# A minibinder against SulA

The starting design is a 73-residue minibinder against the cell division inhibitor SulA from Sinobacterium.

Target: MPLFAALENQETQAGYTECITELAIKGKHCQELLLLPIISHLSSSDDSRWVTWINPPPLNRSKLKEFGLDQRPILIINTKSQAETNALLLRCLNNGRSNTVIANIEDDSALDRRQLCYAANNGNSHCLLVL

Starting design: MSIEEKIEEILKSKGSFLQKIARIAIYLLKIAPYVEEPEVFKIENNDDDDDDDDLKATIRILPKGRIDIIIKN

Modelled complex:
């Protein structure tokens, strides 16, 4: 286990730059057409773990097939509140079972991005926030 | 290579307008954490053979790993 003092501070960890990205798309009728290719790219890595998508927009099965996503390990989860979304996001990032965790977020005021990045580093996962 | 040069390279590649915008977004997602000043790119579809031929995109790169994409007719 690497217990270097510099790594314990976390400020220089490259994972911060790779663990959270944020994407805001206006023109919601186009959001599916932009997001599906991005997710297809993310799930095409050598990493065989799931891509987990929390609160996706309504997904069309024919569009999923068009982008090859009907044959990939994609887990879709819908939540009932932003608090549930925030808690689930942390658990999915931290538990190491997803290569990428994507969450559609309408209200990010309660998100703790530092905590998300820490969870993502622990699970060796990527966090994509779609705003 | 500059961000603008990479975007132009992607726009010359094959595919529909929205496919190219998605590739640009993938590239930008990788570099956005390192961008310190906002940048804006306005892209129009110049390919008359494309089903997306009336679309325009504005892409904003913001500090701390944020990208905004606005698609208009």
């Amino acid at each position: 286990m690497p217990l270097f003092a510099a790594l314990e501070n976390q400020e220089t960890q490259a994972g911060y730059t790779e663990c959270i990205t944020e994407l805001a798309i206006k023109g919601k009728h186009c959001q599916e057409l932009l997001l599906l290719p991005i997710i297809s790219h993310l799930s095409s890595s050598d990493d065989s773990r799931w891509v987990t998508w929390i609160n996706p927009p309504p997904l069309n099965r024919s569009k999923l097939k068009e982008f090859g996503l009907d044959q990939r390990p994609i887990l879709i989860i819908n939540t009932k509140s932003q608090a549930e979304t925030n808690a689930l996001l942390l658990r999915c990032l931290n538990n190491g079972r997803s290569n990428t965790v994507i969450a559609n977020i309408e209200d990010d005021s309660a998100l703790d991005r530092r905590q998300l990045c820490y969870a993502a580093n622990n699970g060796n996962s990527h966090c994509l926030l779609v705003l | 290579m500059s961000i603008e040069e990479k975007i132009e390279e992607i726009l010359k590649s094959k595919g529909s307008f929205l496919q190219k915008i998605a590739r640009i977004a993938i590239y930008l997602l990788k570099i956005a954490p390192y961008v310190e000043e906002p940048e804006v790119f306005k892209i129009e579809n110049n390919d008359d053979d494309d089903d997306d031929d009336d679309l325009k995109a504005t892409i904003r790169i913001l500090p701390k790993g944020r990208i905004d994409i606005i698609i208009k007719n």

The binder's third strand pairs with the target strand at E22, A24 and K26. Its second helix lays L18, I21, A22 and I26 against a target helix bearing L33, L34, P37, I38 and H41.

All structures and binding changes here are computed predictions, not observations. Each mutant is made from the template, the best design so far, and compared with it.

## L to I at position 18, I to L at 26, Y to E at 34, G to Y at 65

The predicted outcome of these edits is a large loss. Binder I18 and L26 retain the old contacts, E34 has no steady partner, and Y65 reaches target T17. Binder R66 leaves target L131, but little here explains the drop.

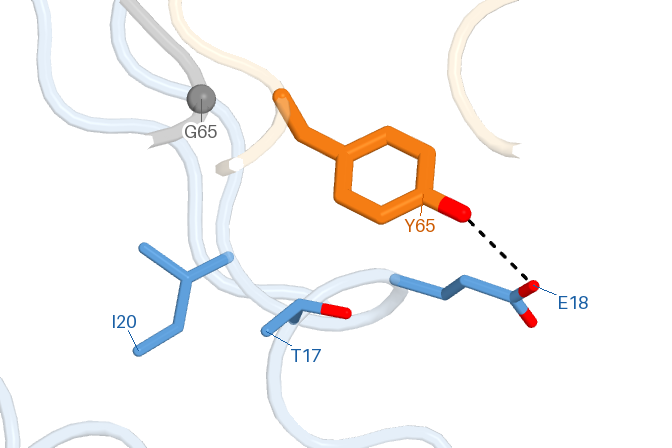
G to Y at 65 near target T17, E18 and I20, with the old side chain gray, the new orange and target residues blue. Only one of the repeated predictions is pictured each time, with dashes for its possible hydrogen bonds; the description keeps to bonds found in a majority of the models.

## D to Q at position 68, I to M at 71

This mutant is predicted to bind about as strongly as the template, which stays. Binder Q68 trades packing on target A24 for a hydrogen bond to E22, while M71 keeps target L34 but loses C30. The pose shifts, and gains and losses may cancel.

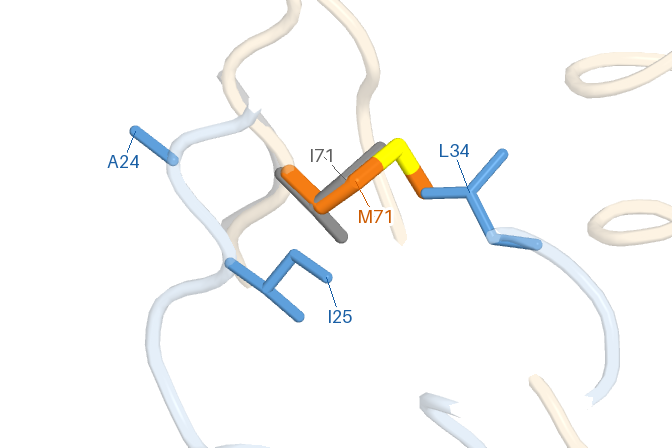
I to M at 71 near target A24, I25 and L34, with the old binder overlaid on the new pose.

## I to L at position 21

Leucine here is predicted to destabilize the complex. It still touches target L34, which gains binder I69 as a neighbor but loses L18. The different branching may disturb the packing.

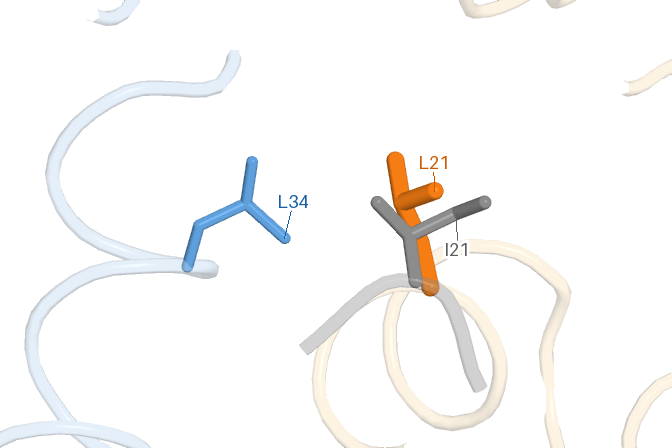
I to L at 21 beside target L34.

## L to T at position 29, Y to F at 34, R to L at 66, I to F at 69

With these edits, predicted binding comes out far weaker. No reliable pose emerges, so the cause is uncertain. Binder L29, R66 and I69 all touch the target in the template, and any could matter.

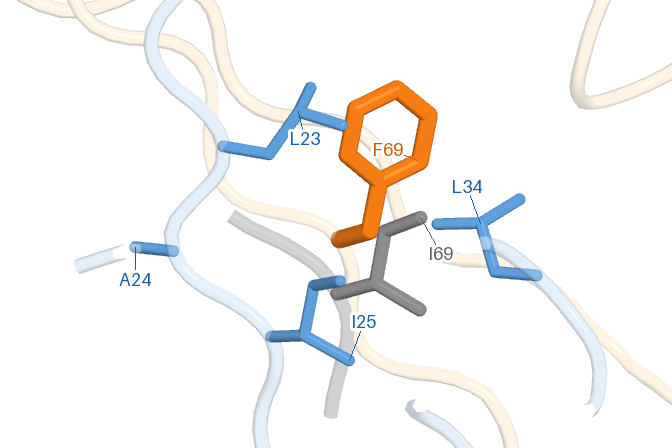
I to F at 69 near target L23, A24, I25 and L34.

## G to N at position 65

The computed outcome for asparagine is a gain, and this mutant becomes the template. Glycine offers only a backbone hydrogen bond to target E22. Asparagine keeps it and adds hydrogen bonds to target T21 and the I20 backbone. Its amide, both donor and acceptor, probably anchors the loop leading into the paired strand.

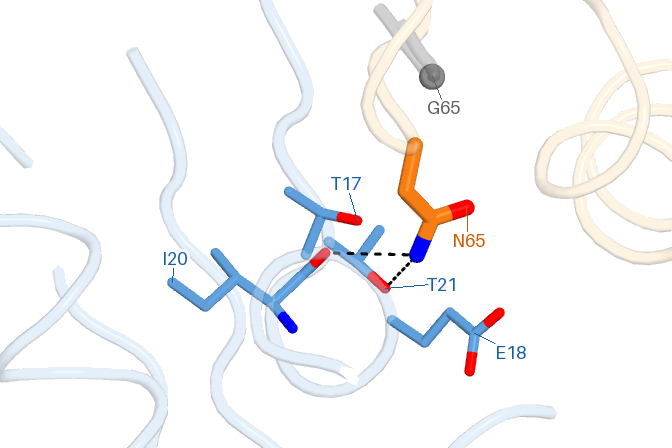
G to N at 65 near target T17, E18, I20 and T21.

## N to L at position 65

The leucine mutant is expected to bind far more weakly than the template. The backbone bond to target E22 survives, but those to I20 and T21 vanish. Leucine is similar in size, suggesting that polarity is what counts.

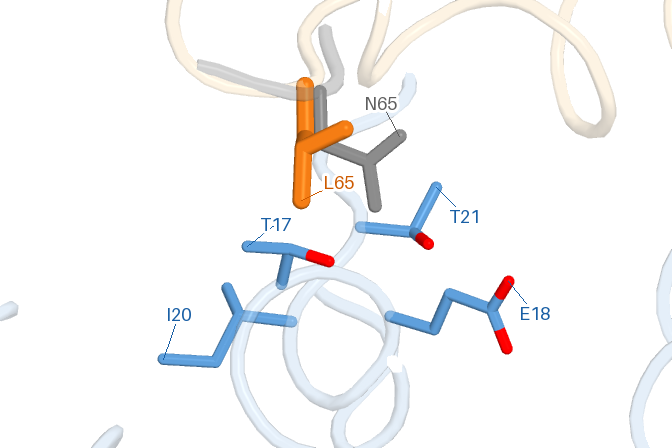
N to L at 65 near target T17, E18, I20 and T21.

## N to I at position 65

Isoleucine greatly destabilizes the modelled complex. It loses the same hydrogen bonds, and new packing on target Y16 apparently cannot compensate. Binder I71 also leaves target L34.

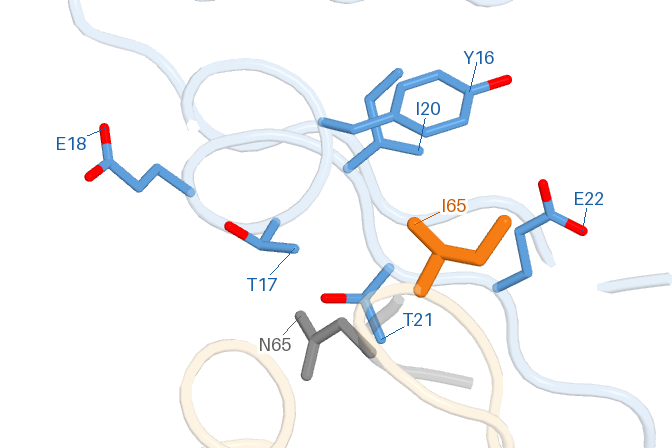
N to I at 65 near target Y16, I20, T21 and E22.

## I to Y at position 26

With tyrosine, predicted binding comes out weaker. In the template, binder I26 rests on target P37, I38 and H41, whereas tyrosine touches only H41. Its long, flat side chain may fit this patch poorly.

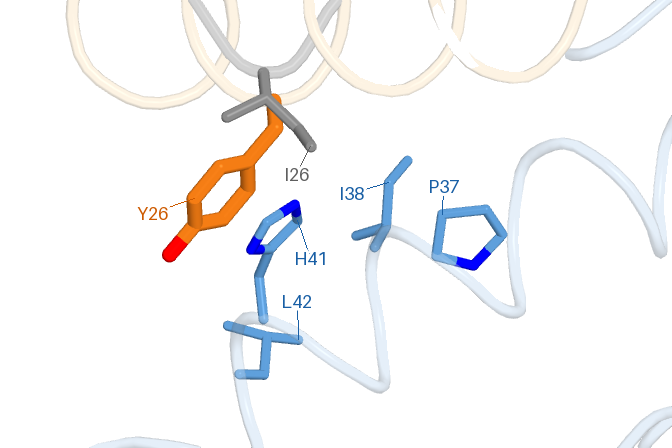
I to Y at 26 near target P37, I38, H41 and L42.

## K to R at position 64, I to P at 67

The predicted result for this pair is a large loss, with no trustworthy pose. In the template, binder K64 touches target T17, and I67 makes backbone bonds to E22 and A24. Proline lacks a backbone NH and could break that pairing, though neither edit is tested alone.

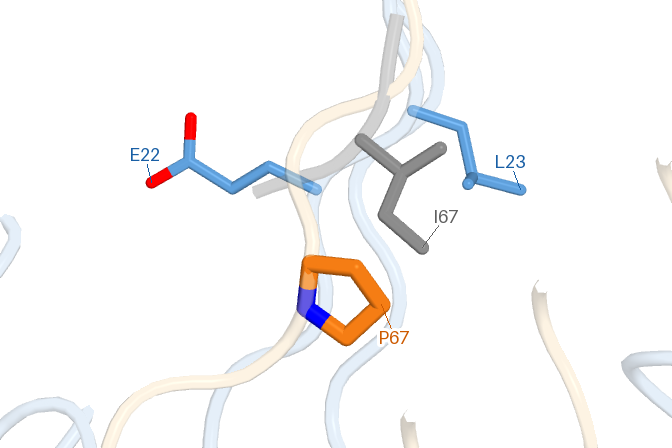
I to P at 67 near target E22 and L23.

## P to M at position 33, I to W at 71

This mutant is predicted to bind more weakly than the template. Binder M33 reaches target E18, where proline has no steady contact, and W71 exchanges target C30 for H29. Binder R66 also gains a salt bridge to target E22, so the contacts leave the loss unexplained.

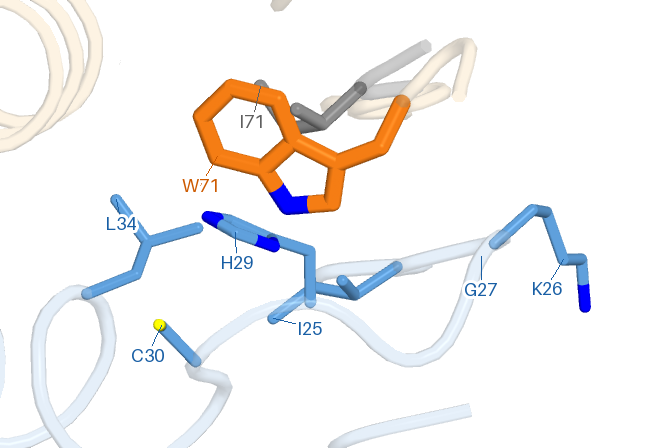
I to W at 71 near target K26, H29, C30 and L34.

## P to L at position 33, R to N at 66

These edits are predicted to destabilize the complex greatly. Binder L33 gains target T17 and E18, and N66 touches target E22 as arginine does. Losing a positive charge beside that glutamate might contribute, but the edits are not separated.

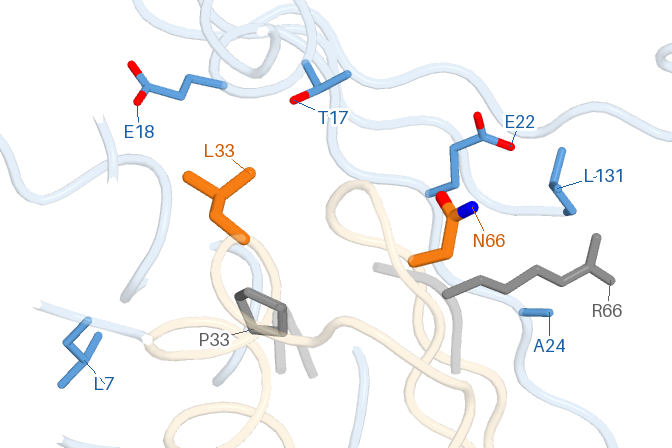
P to L at 33 and R to N at 66 near target T17, E18, E22 and L131.

## N to V at position 65, D to L at 68

With this pair, computed binding comes out far weaker. Binder V65 touches target E18 but loses all of asparagine's hydrogen bonds, and L68 only grazes target A24 and nearby residues. The pose shifts, and binder I67 loses its backbone bond to target A24, suggesting loosened strand pairing.

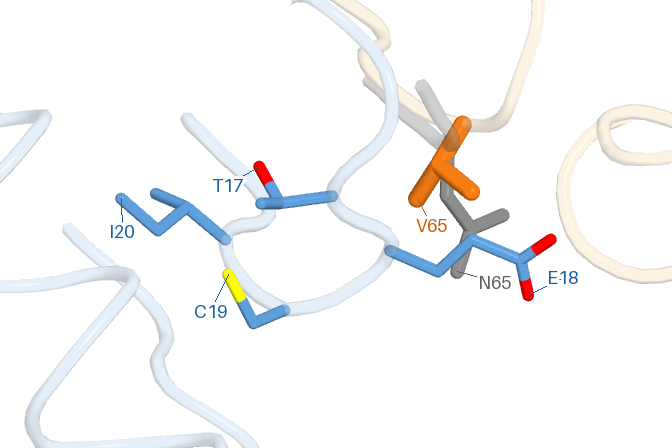
N to V at 65 near target T17, E18, C19 and I20, with the old binder overlaid on the new pose.

## K to G at position 64, I to T at 70

The predicted outcome is a gain, and both edits enter the template. Binder position 64 gives up packing on target T17, and position 70 now only brushes target K26. These reduced contacts do not explain the improvement, although glycine might ease the turn before binder N65.

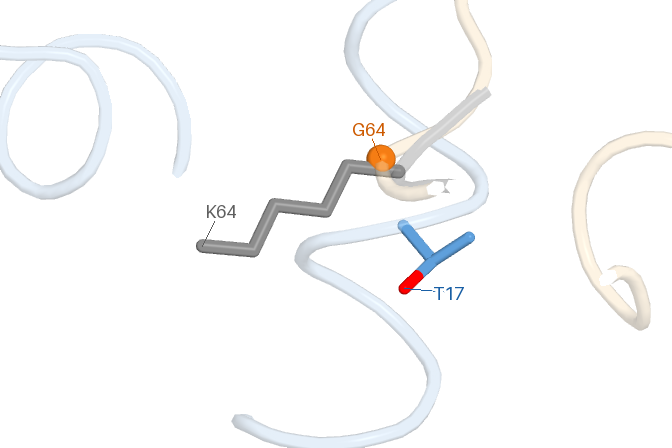
K to G at 64 near target T17.

## L to F at position 18, A to F at 22, P to E at 33, D to F at 52

This mutant is expected to bind more strongly and becomes the template. Binder F18 keeps target L34 and swaps C30 for H29 and L33. Binder F22 keeps target P37 and trades L34 for I38 and H41. Binder F52 lies on target H29 and L33, where aspartate has no steady contact. The rings plausibly cover more nonpolar surface, outweighing any repulsion between binder E33 and target E18.

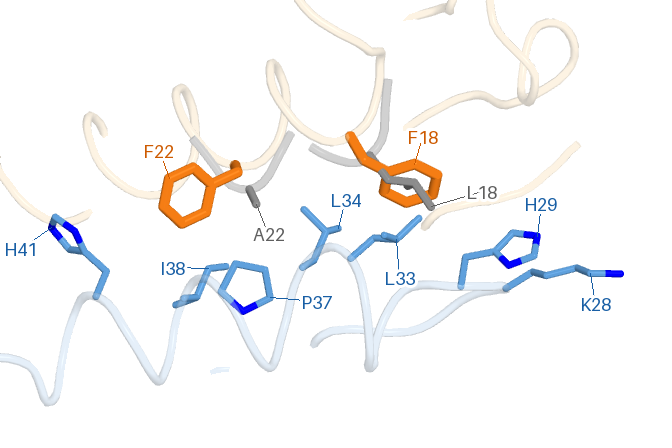
L to F at 18 and A to F at 22 near target H29, L33, L34, P37, I38 and H41.

## F to A at position 22

Restoring alanine destabilizes the modelled complex. It holds target P37 but cannot reach I38 or H41, and binder F52 also leaves target H29 and L33. The ring at 22 therefore seems to contribute, perhaps partly by supporting the packing elsewhere.

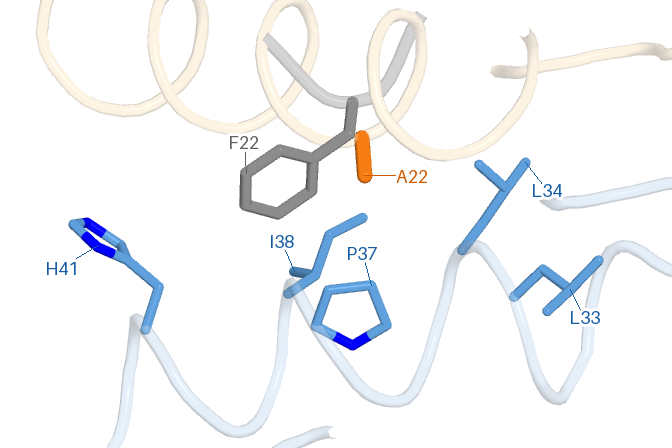
F to A at 22 near target P37, I38 and H41.

## F to A at position 22, N to G at 65

With both reversions, predicted binding comes out far weaker. Much the same helix contacts disappear, along with binder N65's hydrogen bonds to target T21 and the backbone of T17, its partner in this template. The drop exceeds that for alanine alone, suggesting asparagine still matters.

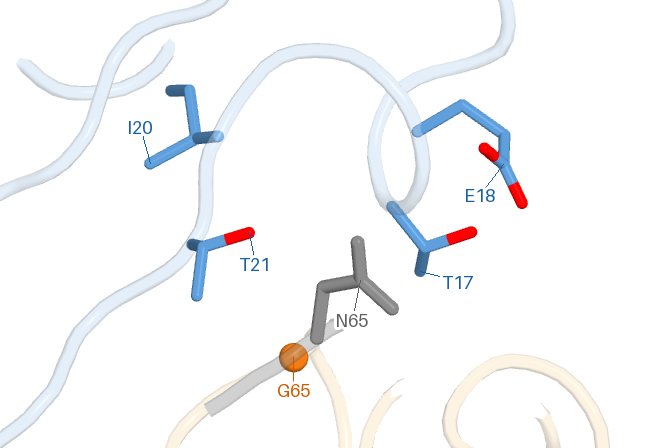
N to G at 65 near target T17, E18, I20 and T21.

## F to W at position 52

The computed outcome for tryptophan is a wash, so phenylalanine stays. Both rings lie on target H29 and L33, and the extra bulk apparently adds nothing.

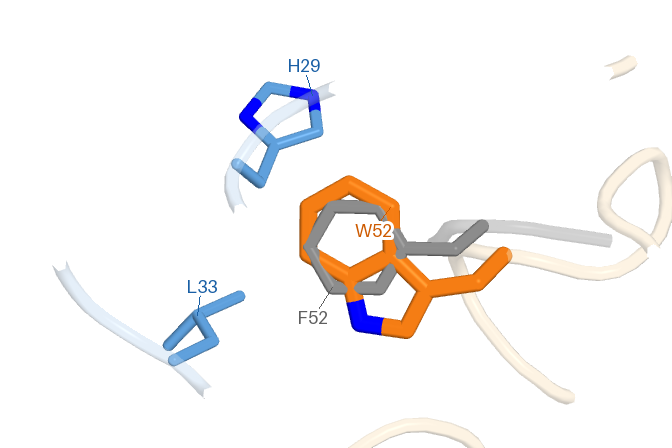
F to W at 52 beside target H29 and L33.

## R to E at position 66

The glutamate mutant is predicted to bind more weakly than the template. Binder R66 lies against target E22, though also near the positive R113. Glutamate keeps the packing but puts a negative charge beside E22, probably the costlier repulsion.

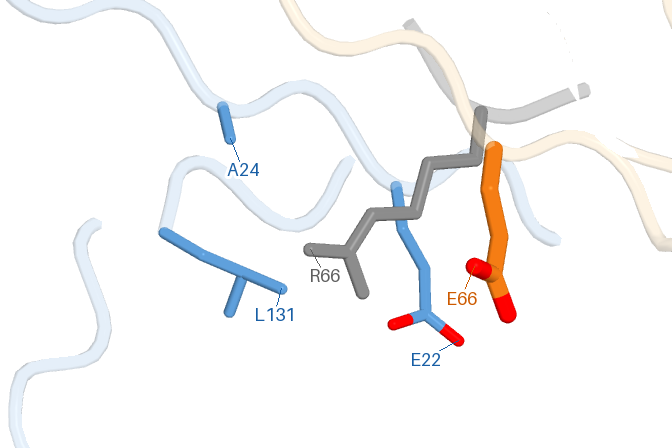
R to E at 66 near target E22, A24 and L131.

## The final design

The best design carries F18, F22, E33, F52, G64, N65 and T70. It is predicted to bind far more strongly than the start, with a confidently modelled interface.

Final sequence: MSIEEKIEEILKSKGSFFQKIFRIAIYLLKIAEYVEEPEVFKIENNDDDDDFDDLKATIRILPGNRIDITIKN

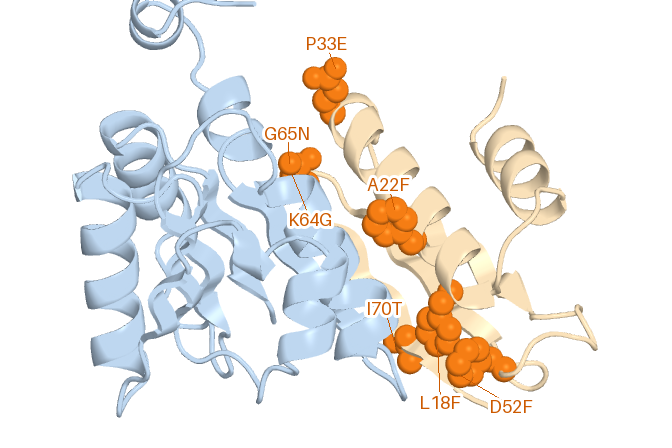
The final complex, with the target pale blue, the binder pale orange and changed side chains as orange spheres.

## What this target wants

The predictions favor a binder strand whose backbone at 65, 67, 69 and 71 pairs with target E22, A24 and K26. Binder position 65 does best with asparagine, hydrogen bonding to target T21 and nearby backbone, and position 66 prefers arginine to glutamate.

Against the target helix, they favor phenylalanine at binder position 22, covering target P37, I38 and H41, with isoleucine at binder positions 21 and 26. Rings at binder positions 18 and 52 fit over target H29 and L33, though their individual benefit is not isolated.

They disfavor nonpolar side chains at binder position 65, leucine at 21, alanine at 22, tyrosine at 26, negative charge at 66 and, less certainly, proline within the paired strand.